# Fitting a nanobody to a VapC toxin

An arginine on a helix of the target, a bacterial type II toxin-antitoxin system VapC family toxin, offers a binder both a positive charge and a long side chain to lean against. A second arginine sits in a loop, and aromatic and aliphatic residues line much of the remaining site.

Target sequence: MIGIDTNVLVRLVVRDDEPQFQAAYALFQNESIWIADSVVLETEWVLRYAYAYSRQEIVQTFRRLFGLKQVHLTDSARMHQVLAWHEQGLDVADALHMAASRSAKGFASFDQKLVKRAHALGMPFVQDLNS

Starting nanobody: QVQLVESGGGSVQAGGSLRLSCVASGDISKNMVMGWFRQAPGKEREGVAALQLRFGNTYYADSVKGRFTVSLDNAKNTVYLQMNSLKPEDTALYYCAALLPLNIFVGDPEWYDYWGQGTQVTVSA

Co-folded model of the target and the binder:
């Protein structure tokens, strides 16, 4: 099993550099691939900011990528929950922070929209620090 | 949603040429890949050519490389497949398809989200 960085993942997803894509693809064909949550977050930001991926494109891309047999995540069920929350309007980073904090007694935020969405999605321990 | 409409199919003798067109409409993303696929009677659908809308990169099946060319007219949202030196083995129903932006499996029909109805190409010996 081999871990990959954001640049390897971006080359594979976007395929804007054919020699680097072929190297990344060969790695994917021959190895089990580890993708850290931090790489997922950075990749989401790169796809959105540098390549203008929409919310739907991010969700569909990651669901397809993370469904590949050779791809391994820290917590696959958690990441699928993150993508489901992103589809419903949460930023990927916010969704991951909340999902990764589920064993804490609560989750605090200044973002009122985030808190409202979290309560609607069944996260009762999310609190608005402005209140 | 994306709608795809192919045209330009027909009958031609071996060695001839045809140009297929695929007009795309709806929510077109520059991050999409447009693919051409074909299905001969009794066979599974197979990839022929693909084009990335954002970068213009093209990909071809080995069986058509050097004979077929895929191109884009951005102004008309139209992808073309120029088919030269046609062989009887090229006889098939040709489909235009669109793939959301995971560019790994551009030749694999299972990954494509949107499909046209197809246009018939018949090549006589």
């Amino acid at each position: 099993m081999i871990g990959i960085d954001t640049n390897v993942l971006v080359r594979l997803v976007v395929r804007d550099d054919e020699p680097q894509f072929q190297a990344a693809y060969a790695l994917f064909q021959n190895e089990s691939i580890w993708i850290a949550d931090s790489v997922v977050l950075e990749t989401e930001w790169v796809l959105r900011y540098a390549y203008a991926y929409s919310r739907q494109e991010i969700v569909q891309t990651f669901r397809r990528l993370f469904g590949l047999k050779q791809v391994h995540l820290t917590d696959s069920a958690r990441m699928h929950q993150v993508l489901a929350w992103h589809e419903q309007g949460l930023d990927v980073a916010d969704a991951l922070h909340m999902a990764a904090s589920r064993s804490a007694k609560g989750f605090a935020s200044f973002d009122q929209k985030l808190v409202k969405r979290a309560h609607a999605l069944g996260m009762p321990f999310v609190q608005d620090l402005n209140s | 949603q994306v709608q795809l409409v192919e045209s330009g199919g027909g009958s031609v003798q071996a060695g001839g040429s045809l140009r297929l067109s695929c007009v795309a409409s709806g929510d077109i993303s520059k991050n999409m890949v447009m693919g051409w696929f074909r299905q001969a009677p009794g066979k599974e659908r197979e990839g022929v050519a693909a084009l990335q809308l954002r970068f213009g990169n093209t990909y071809y099946a080995d069986s058509v490389k050097g004979r077929f060319t895929v191109s884009l007219d951005n102004a008309k949202n139209t992808v073309y497949l120029q088919m030269n030196s046609l062989k009887p083995e090229d006889t098939a129903l040709y489909y235009c398809a669109a793939l959301l932006p995971l560019n790994i499996f551009v030749g694999d029909p299972e990954w494509y989200d949107y499909w046209g109805q197809g246009t018939q190409v018949t090549v006589s010996a």

All structures and binding outcomes here come from computation, and none has been measured. Numbering runs sequentially along each chain, without an antibody scheme. Substitutions are always in the nanobody, and each mutant is built on and compared with the current lead, initially the starting design.

## Mutant 1

Problem. M34 in CDR1 has no steady target contact. P101 in CDR3 rests on target Y53 and E57, with a backbone hydrogen bond to Y53. What does M34->I/P101->V do?

Solution. Predicted affinity is higher, and this becomes the current lead. V101 packs against target E57 and Q60, and its backbone now bonds to R64, although binder N103 loses its bonds to target V13. I34 makes no steady contact, so the valine is the likelier cause, but neither substitution is tested alone.

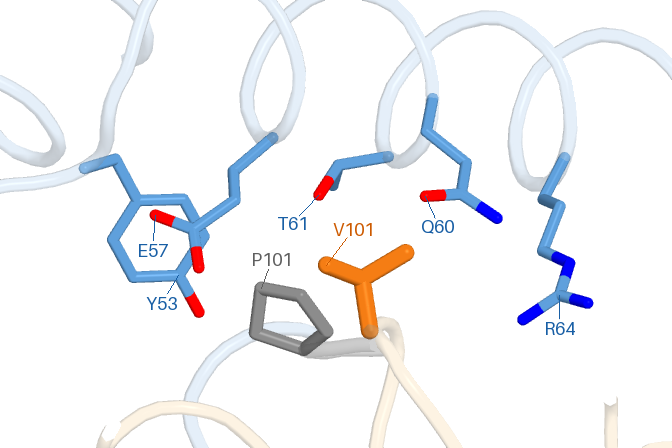
P101->V beside target Y53, E57, Q60, T61 and R64, with the old side chain gray, the new one orange and target residues blue. Only one of the repeated predictions is pictured each time, with dashes for its possible hydrogen bonds; the description keeps to bonds found in a majority of the models.

## Mutant 2

Problem. N57 in CDR2 grazes target R15, while V101 contacts target E57, Q60 and R64. How does N57->H/V101->T fare?

Solution. The pair is expected to hurt and is dropped. H57 reaches target D16, while T101 lies against E57 and T61, giving up Q60 and the bond to R64. Threonine resembles valine in shape, so its polarity may be responsible, though the histidine could also contribute.

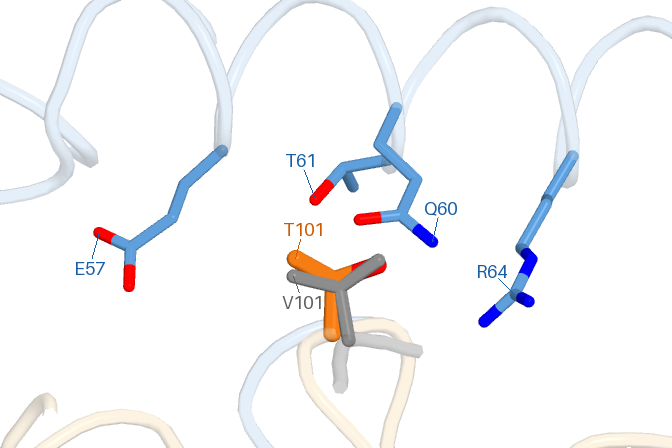
V101->T with target E57, Q60, T61 and R64.

## Mutant 3

Problem. R54 in CDR2 lies against target Y51 and hydrogen-bonds to its backbone. W111 in CDR3 covers target R64 and L68. What follows from R54->S/W111->F?

Solution. A large predicted loss leaves the current lead in place. The complex cannot be modelled reliably, so the new contacts are unknown. Both side chains shrink and may leave gaps, but their effects cannot be separated.

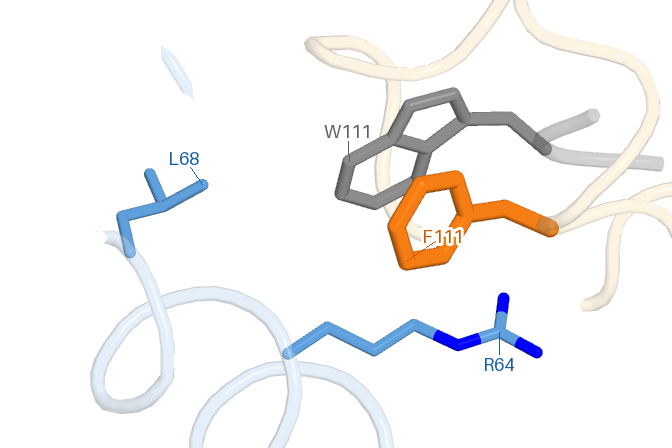
W111->F with target R64 and L68.

## Mutant 4

Problem. N31 in CDR1 touches target Y53 and hydrogen-bonds to E57. Q52 in CDR2 bonds to the target's V14 backbone, and L100 in CDR3 touches its Q60. What is the effect of N31->W/Q52->M/L100->T?

Solution. It is predicted to be strongly deleterious and is set aside. No trustworthy binding arrangement emerges. Removing two hydrogen-bonding amides is a plausible cause, as is crowding by tryptophan.

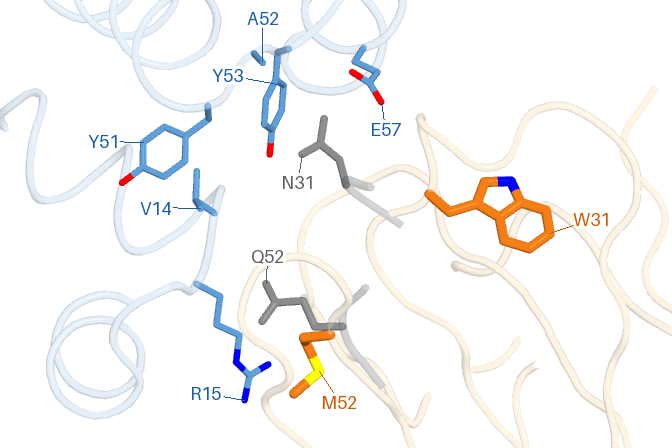
N31->W and Q52->M, laid onto the earlier design's pose, with target V14, R15, Y51, A52, Y53 and E57.

## Mutant 5

Problem. M32 in CDR1 makes no lasting contact with the target. Does M32->A matter?

Solution. It is predicted to be neutral and is not adopted. A32 also stays clear of the target. Binder N31 and L100 lose packing against target E57 and Q60, respectively, apparently at little cost.

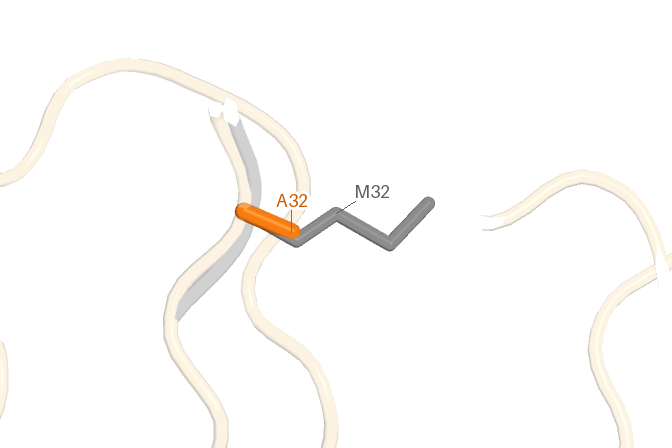
M32->A, with no target residue close enough to be drawn.

## Mutant 6

Problem. I104 in CDR3 sits against target L12, F21 and Y25, and its backbone bonds to R15. What happens with I104->M?

Solution. This single substitution brings a predicted gain and enters the current lead. M104 keeps the three hydrophobic partners, reaches target F28 and trades the R15 bond for a backbone-to-backbone bond with L12. Binder N103 regains its backbone pairing with target V13. A flexible, unbranched side chain probably fits this patch better and lets the loop settle.

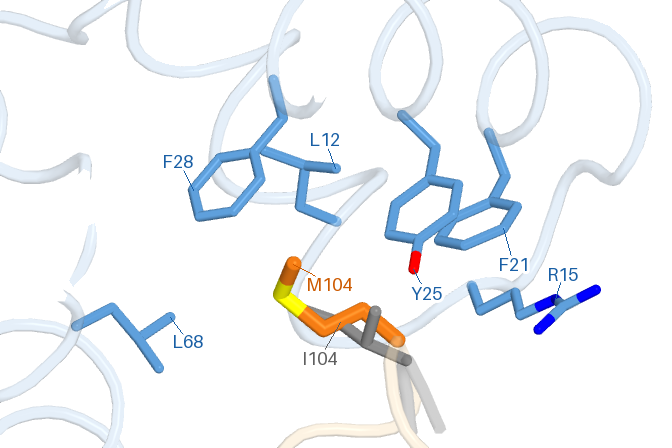
I104->M with target L12, R15, F21, Y25, F28 and L68.

## Mutant 7

Problem. In CDR3, L102 contacts target V13, R64 and L65, V106 just brushes target R15, and G107 has no steady partner. How does L102->V/V106->M/G107->F compare?

Solution. The combination is expected to help, and all three substitutions are carried forward. V102 nestles against target T61 and R64, M106 lies along R15, and F107 has no steady contact. Binder Q52 gains a bond to the target's R15 backbone, while M104 loses F28. Better coverage of R15 may contribute, but the credit belongs to the set.

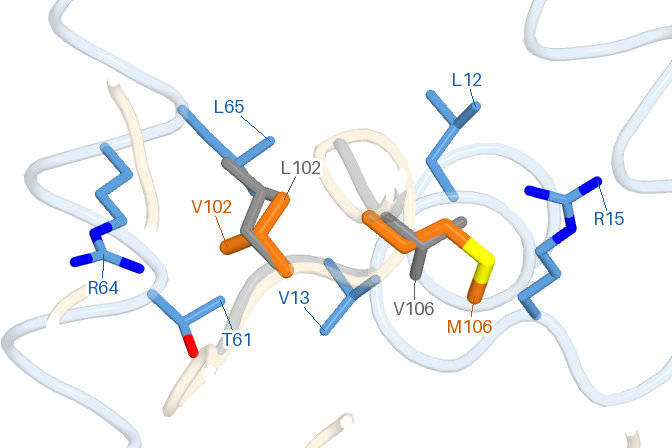
L102->V and V106->M with target L12, V13, R15, T61, R64 and L65.

## Mutant 8

Problem. R54 holds target Y51, its CDR2 neighbor F55 covers target V14, D16 and Y51, and W111 engages target R64. What does R54->F/F55->N/W111->E do?

Solution. Predicted affinity is about unchanged, and the current lead stays. F54 takes over V14 and D16, N55 has no steady contact, and E111 only skims R64. The relocated ring probably compensates for the one removed. Neither R54 nor W111 is indispensable in this combination.

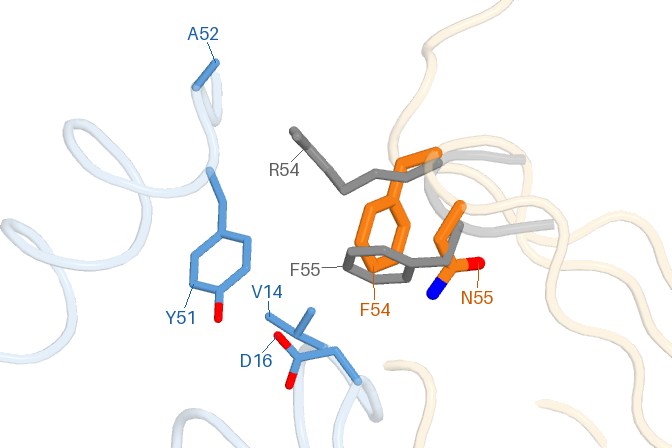
R54->F and F55->N with target V14, D16, Y51 and A52.

## Mutant 9

Problem. V101 spans target E57, Q60 and R64. M104 contacts target L12, F21 and Y25 and pairs with the L12 backbone. What is the result of V101->A/M104->I?

Solution. Predicted affinity is much lower, so neither is kept. A101 returns to target Y53 and E57, as the original proline did, and loses R64. I104 lacks both F21 and the L12 backbone bond. This agrees with mutant 6, although the smaller side chain at 101 may add to the loss.

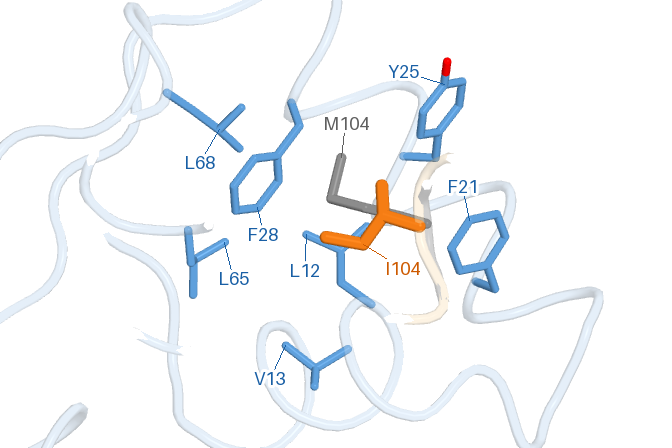
M104->I with target L12, V13, F21, Y25, F28, L65 and L68.

## Mutant 10

Problem. N57 lightly touches target R15, V101 lies on target E57, Q60 and R64, and V102 meets T61 and R64. How does N57->T/V101->Y/V102->T perform?

Solution. It is predicted to be deleterious and is discarded. T57 has no steady contact. Y101 keeps valine's packing partners but loses the backbone bond to target R64, and T102 loses T61. Binder N103 also lets go of its backbone pairing with target V13. Added bulk and polarity may unsettle this stretch of CDR3.

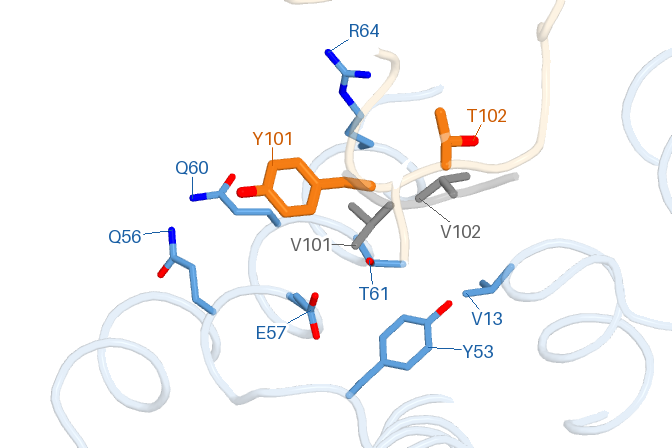
V101->Y and V102->T with target V13, Y53, Q56, E57, Q60, T61 and R64.

## Mutant 11

Problem. F55 rests on target V14, D16 and Y51, L100 on target Q60, and M106 on target R15. What comes of F55->Y/L100->Q/M106->D?

Solution. These substitutions are expected to hurt badly, and the current lead stands. Y55 retains only D16, Q100 hardly reaches Q60, and D106 makes no steady contact despite a charge opposite to that of R15. Making all three positions more polar appears to sacrifice packing without supplying new bonds.

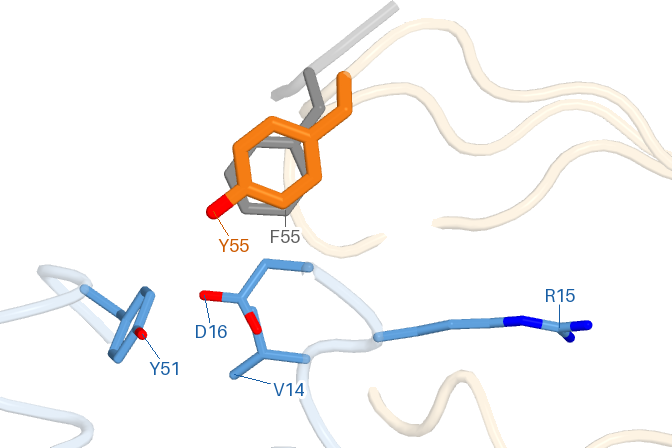
F55->Y with target V14, R15, D16 and Y51.

## Mutant 12

Problem. F55 bridges target V14, D16 and Y51, while V102 sits against target T61 and R64. What does F55->M/V102->A change?

Solution. The result is a predicted loss, and it is not retained. M55 touches only D16, and A102 makes just glancing contact with target V13, T61 and R64. Both remain nonpolar, so shape and size are the likely issue. Unlike in mutant 8, no neighboring ring replaces F55.

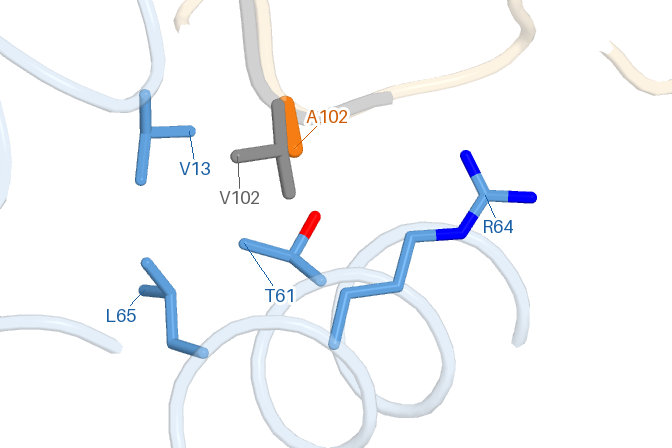
V102->A with target V13, T61, R64 and L65.

## Mutant 13

Problem. M106 runs along target R15. What is the effect of M106->Y?

Solution. Predicted affinity is far lower, so methionine stays. Y106 still contacts target R15, but binder Q52 loses its bond to that residue's backbone, and V101 shifts from target R64 toward Y53. Tyrosine often pairs well with arginine, yet here its rigid bulk seems to displace the loop.

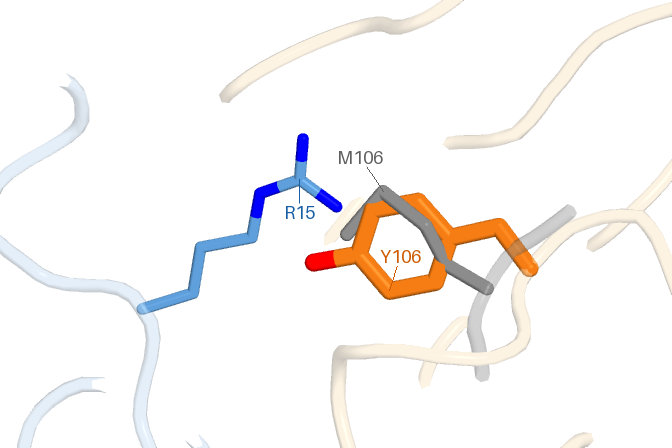
M106->Y with target R15.

## Mutant 14

Problem. S29 in CDR1 hydrogen-bonds to target E57. Y59 in CDR2 lies on target R15 and bonds to its backbone, and F105 in CDR3 covers target R64 and L68. How does S29->D/Y59->R/F105->Y fare?

Solution. It is predicted to be highly deleterious and goes no further. D29 puts a negative charge beside target E57. R59 forms a salt bridge with target E18 but brings a positive charge next to R15, and Y105 keeps only L68. The repulsions plausibly outweigh the new bridge.

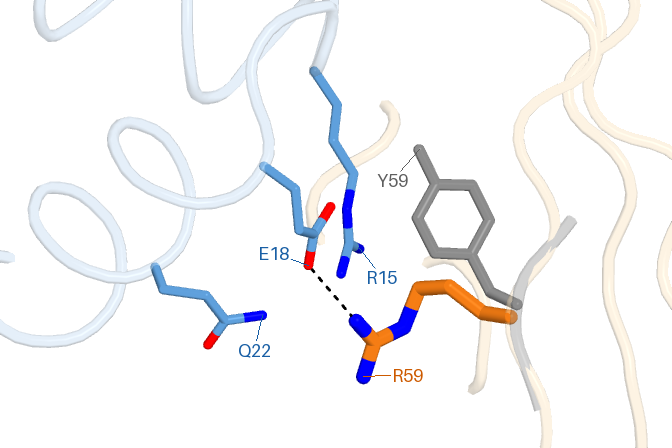
Y59->R with target R15, E18 and Q22.

## Mutant 15

Problem. N31 packs against target Y53 and E57 and hydrogen-bonds to the latter. What happens with N31->T?

Solution. This substitution alone causes a large predicted loss and is rejected. The nanobody can no longer be placed with confidence. Threonine is polar too, but shorter and branched, so asparagine's reach and geometry probably matter. Losing N31 might also explain mutant 4.

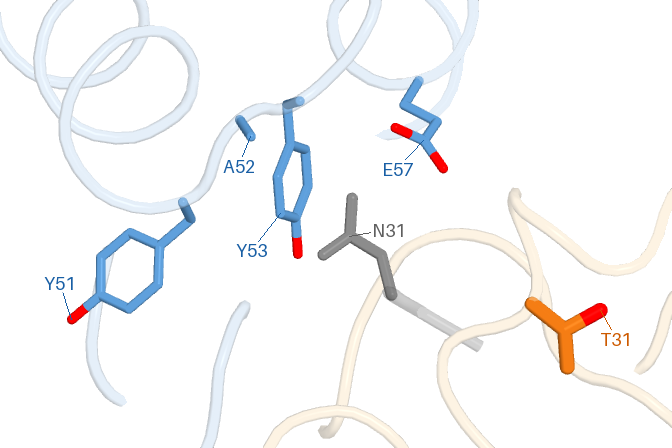
N31->T, laid onto the earlier design's pose, with target Y51, A52, Y53 and E57.

## Mutant 16

Problem. Y59 contacts the side chain and backbone of target R15, and V102 touches target T61 and R64. What does Y59->W/V102->I do?

Solution. The pair is expected to hurt considerably, leaving the current lead unchanged. W59 stays on target R15 and bonds to E18, but loses the R15 backbone bond. I102 trades T61 for L65, and binder V101 loses R64. Either enlargement could be shifting the interface.

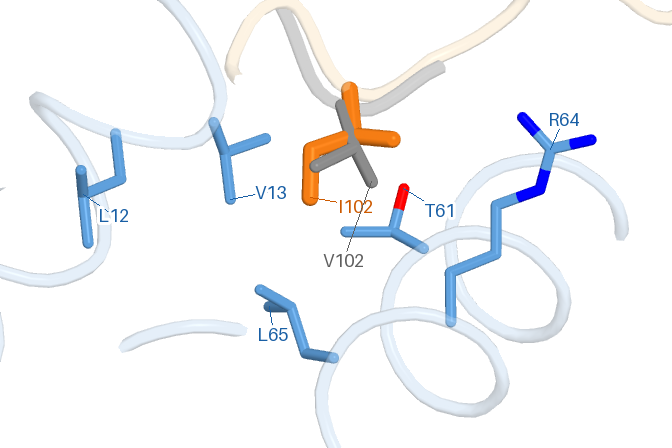
V102->I with target L12, V13, T61, R64 and L65.

## What this target wants

The best design is mutant 7, carrying M34->I/P101->V/L102->V/I104->M/V106->M/G107->F. Its modelled interface is confident, and its predicted affinity is far higher than that of the start.

Final nanobody: QVQLVESGGGSVQAGGSLRLSCVASGDISKNMVIGWFRQAPGKEREGVAALQLRFGNTYYADSVKGRFTVSLDNAKNTVYLQMNSLKPEDTALYYCAALLVVNMFMFDPEWYDYWGQGTQVTVSA

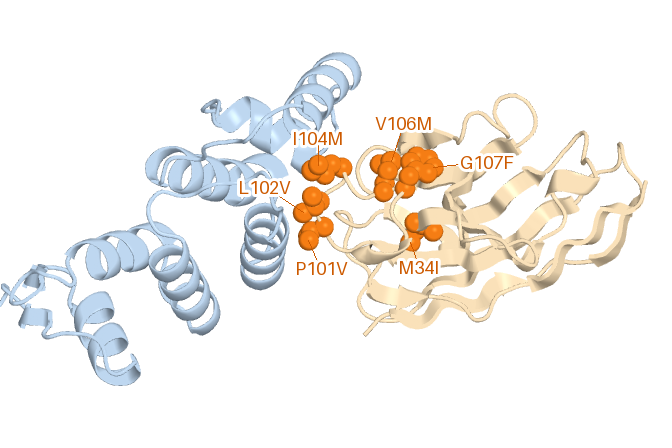
The whole final complex, with the target pale blue, the binder pale orange and side chains that differ from the start as orange spheres.

The predictions favor a closely fitted, mostly nonpolar CDR3. The clearest evidence, from single substitutions, supports flexible methionine at 104 against target L12, F21 and Y25, methionine over tyrosine at 106 along target R15, and asparagine at 31 beside target Y53 and E57.

Evidence from combinations favors compact valines at 101 and 102 against the target helix bearing E57, Q60, T61 and R64. It also favors a phenylalanine at 55, or alternatively 54, over target V14 and D16, and tyrosine at 59 on R15. In the final model, binder Q52 and N103 bond to the target backbone from V13 to R15, while F105, W111 and a salt bridge from D113 surround target R64.

The predictions argue against like charges beside target E57 or R15, added polarity at the packing positions, and substitutions that pull binder V101 away from target R64. New bonds to target E18 do not rescue the modelled affinity of mutants that disturb these contacts.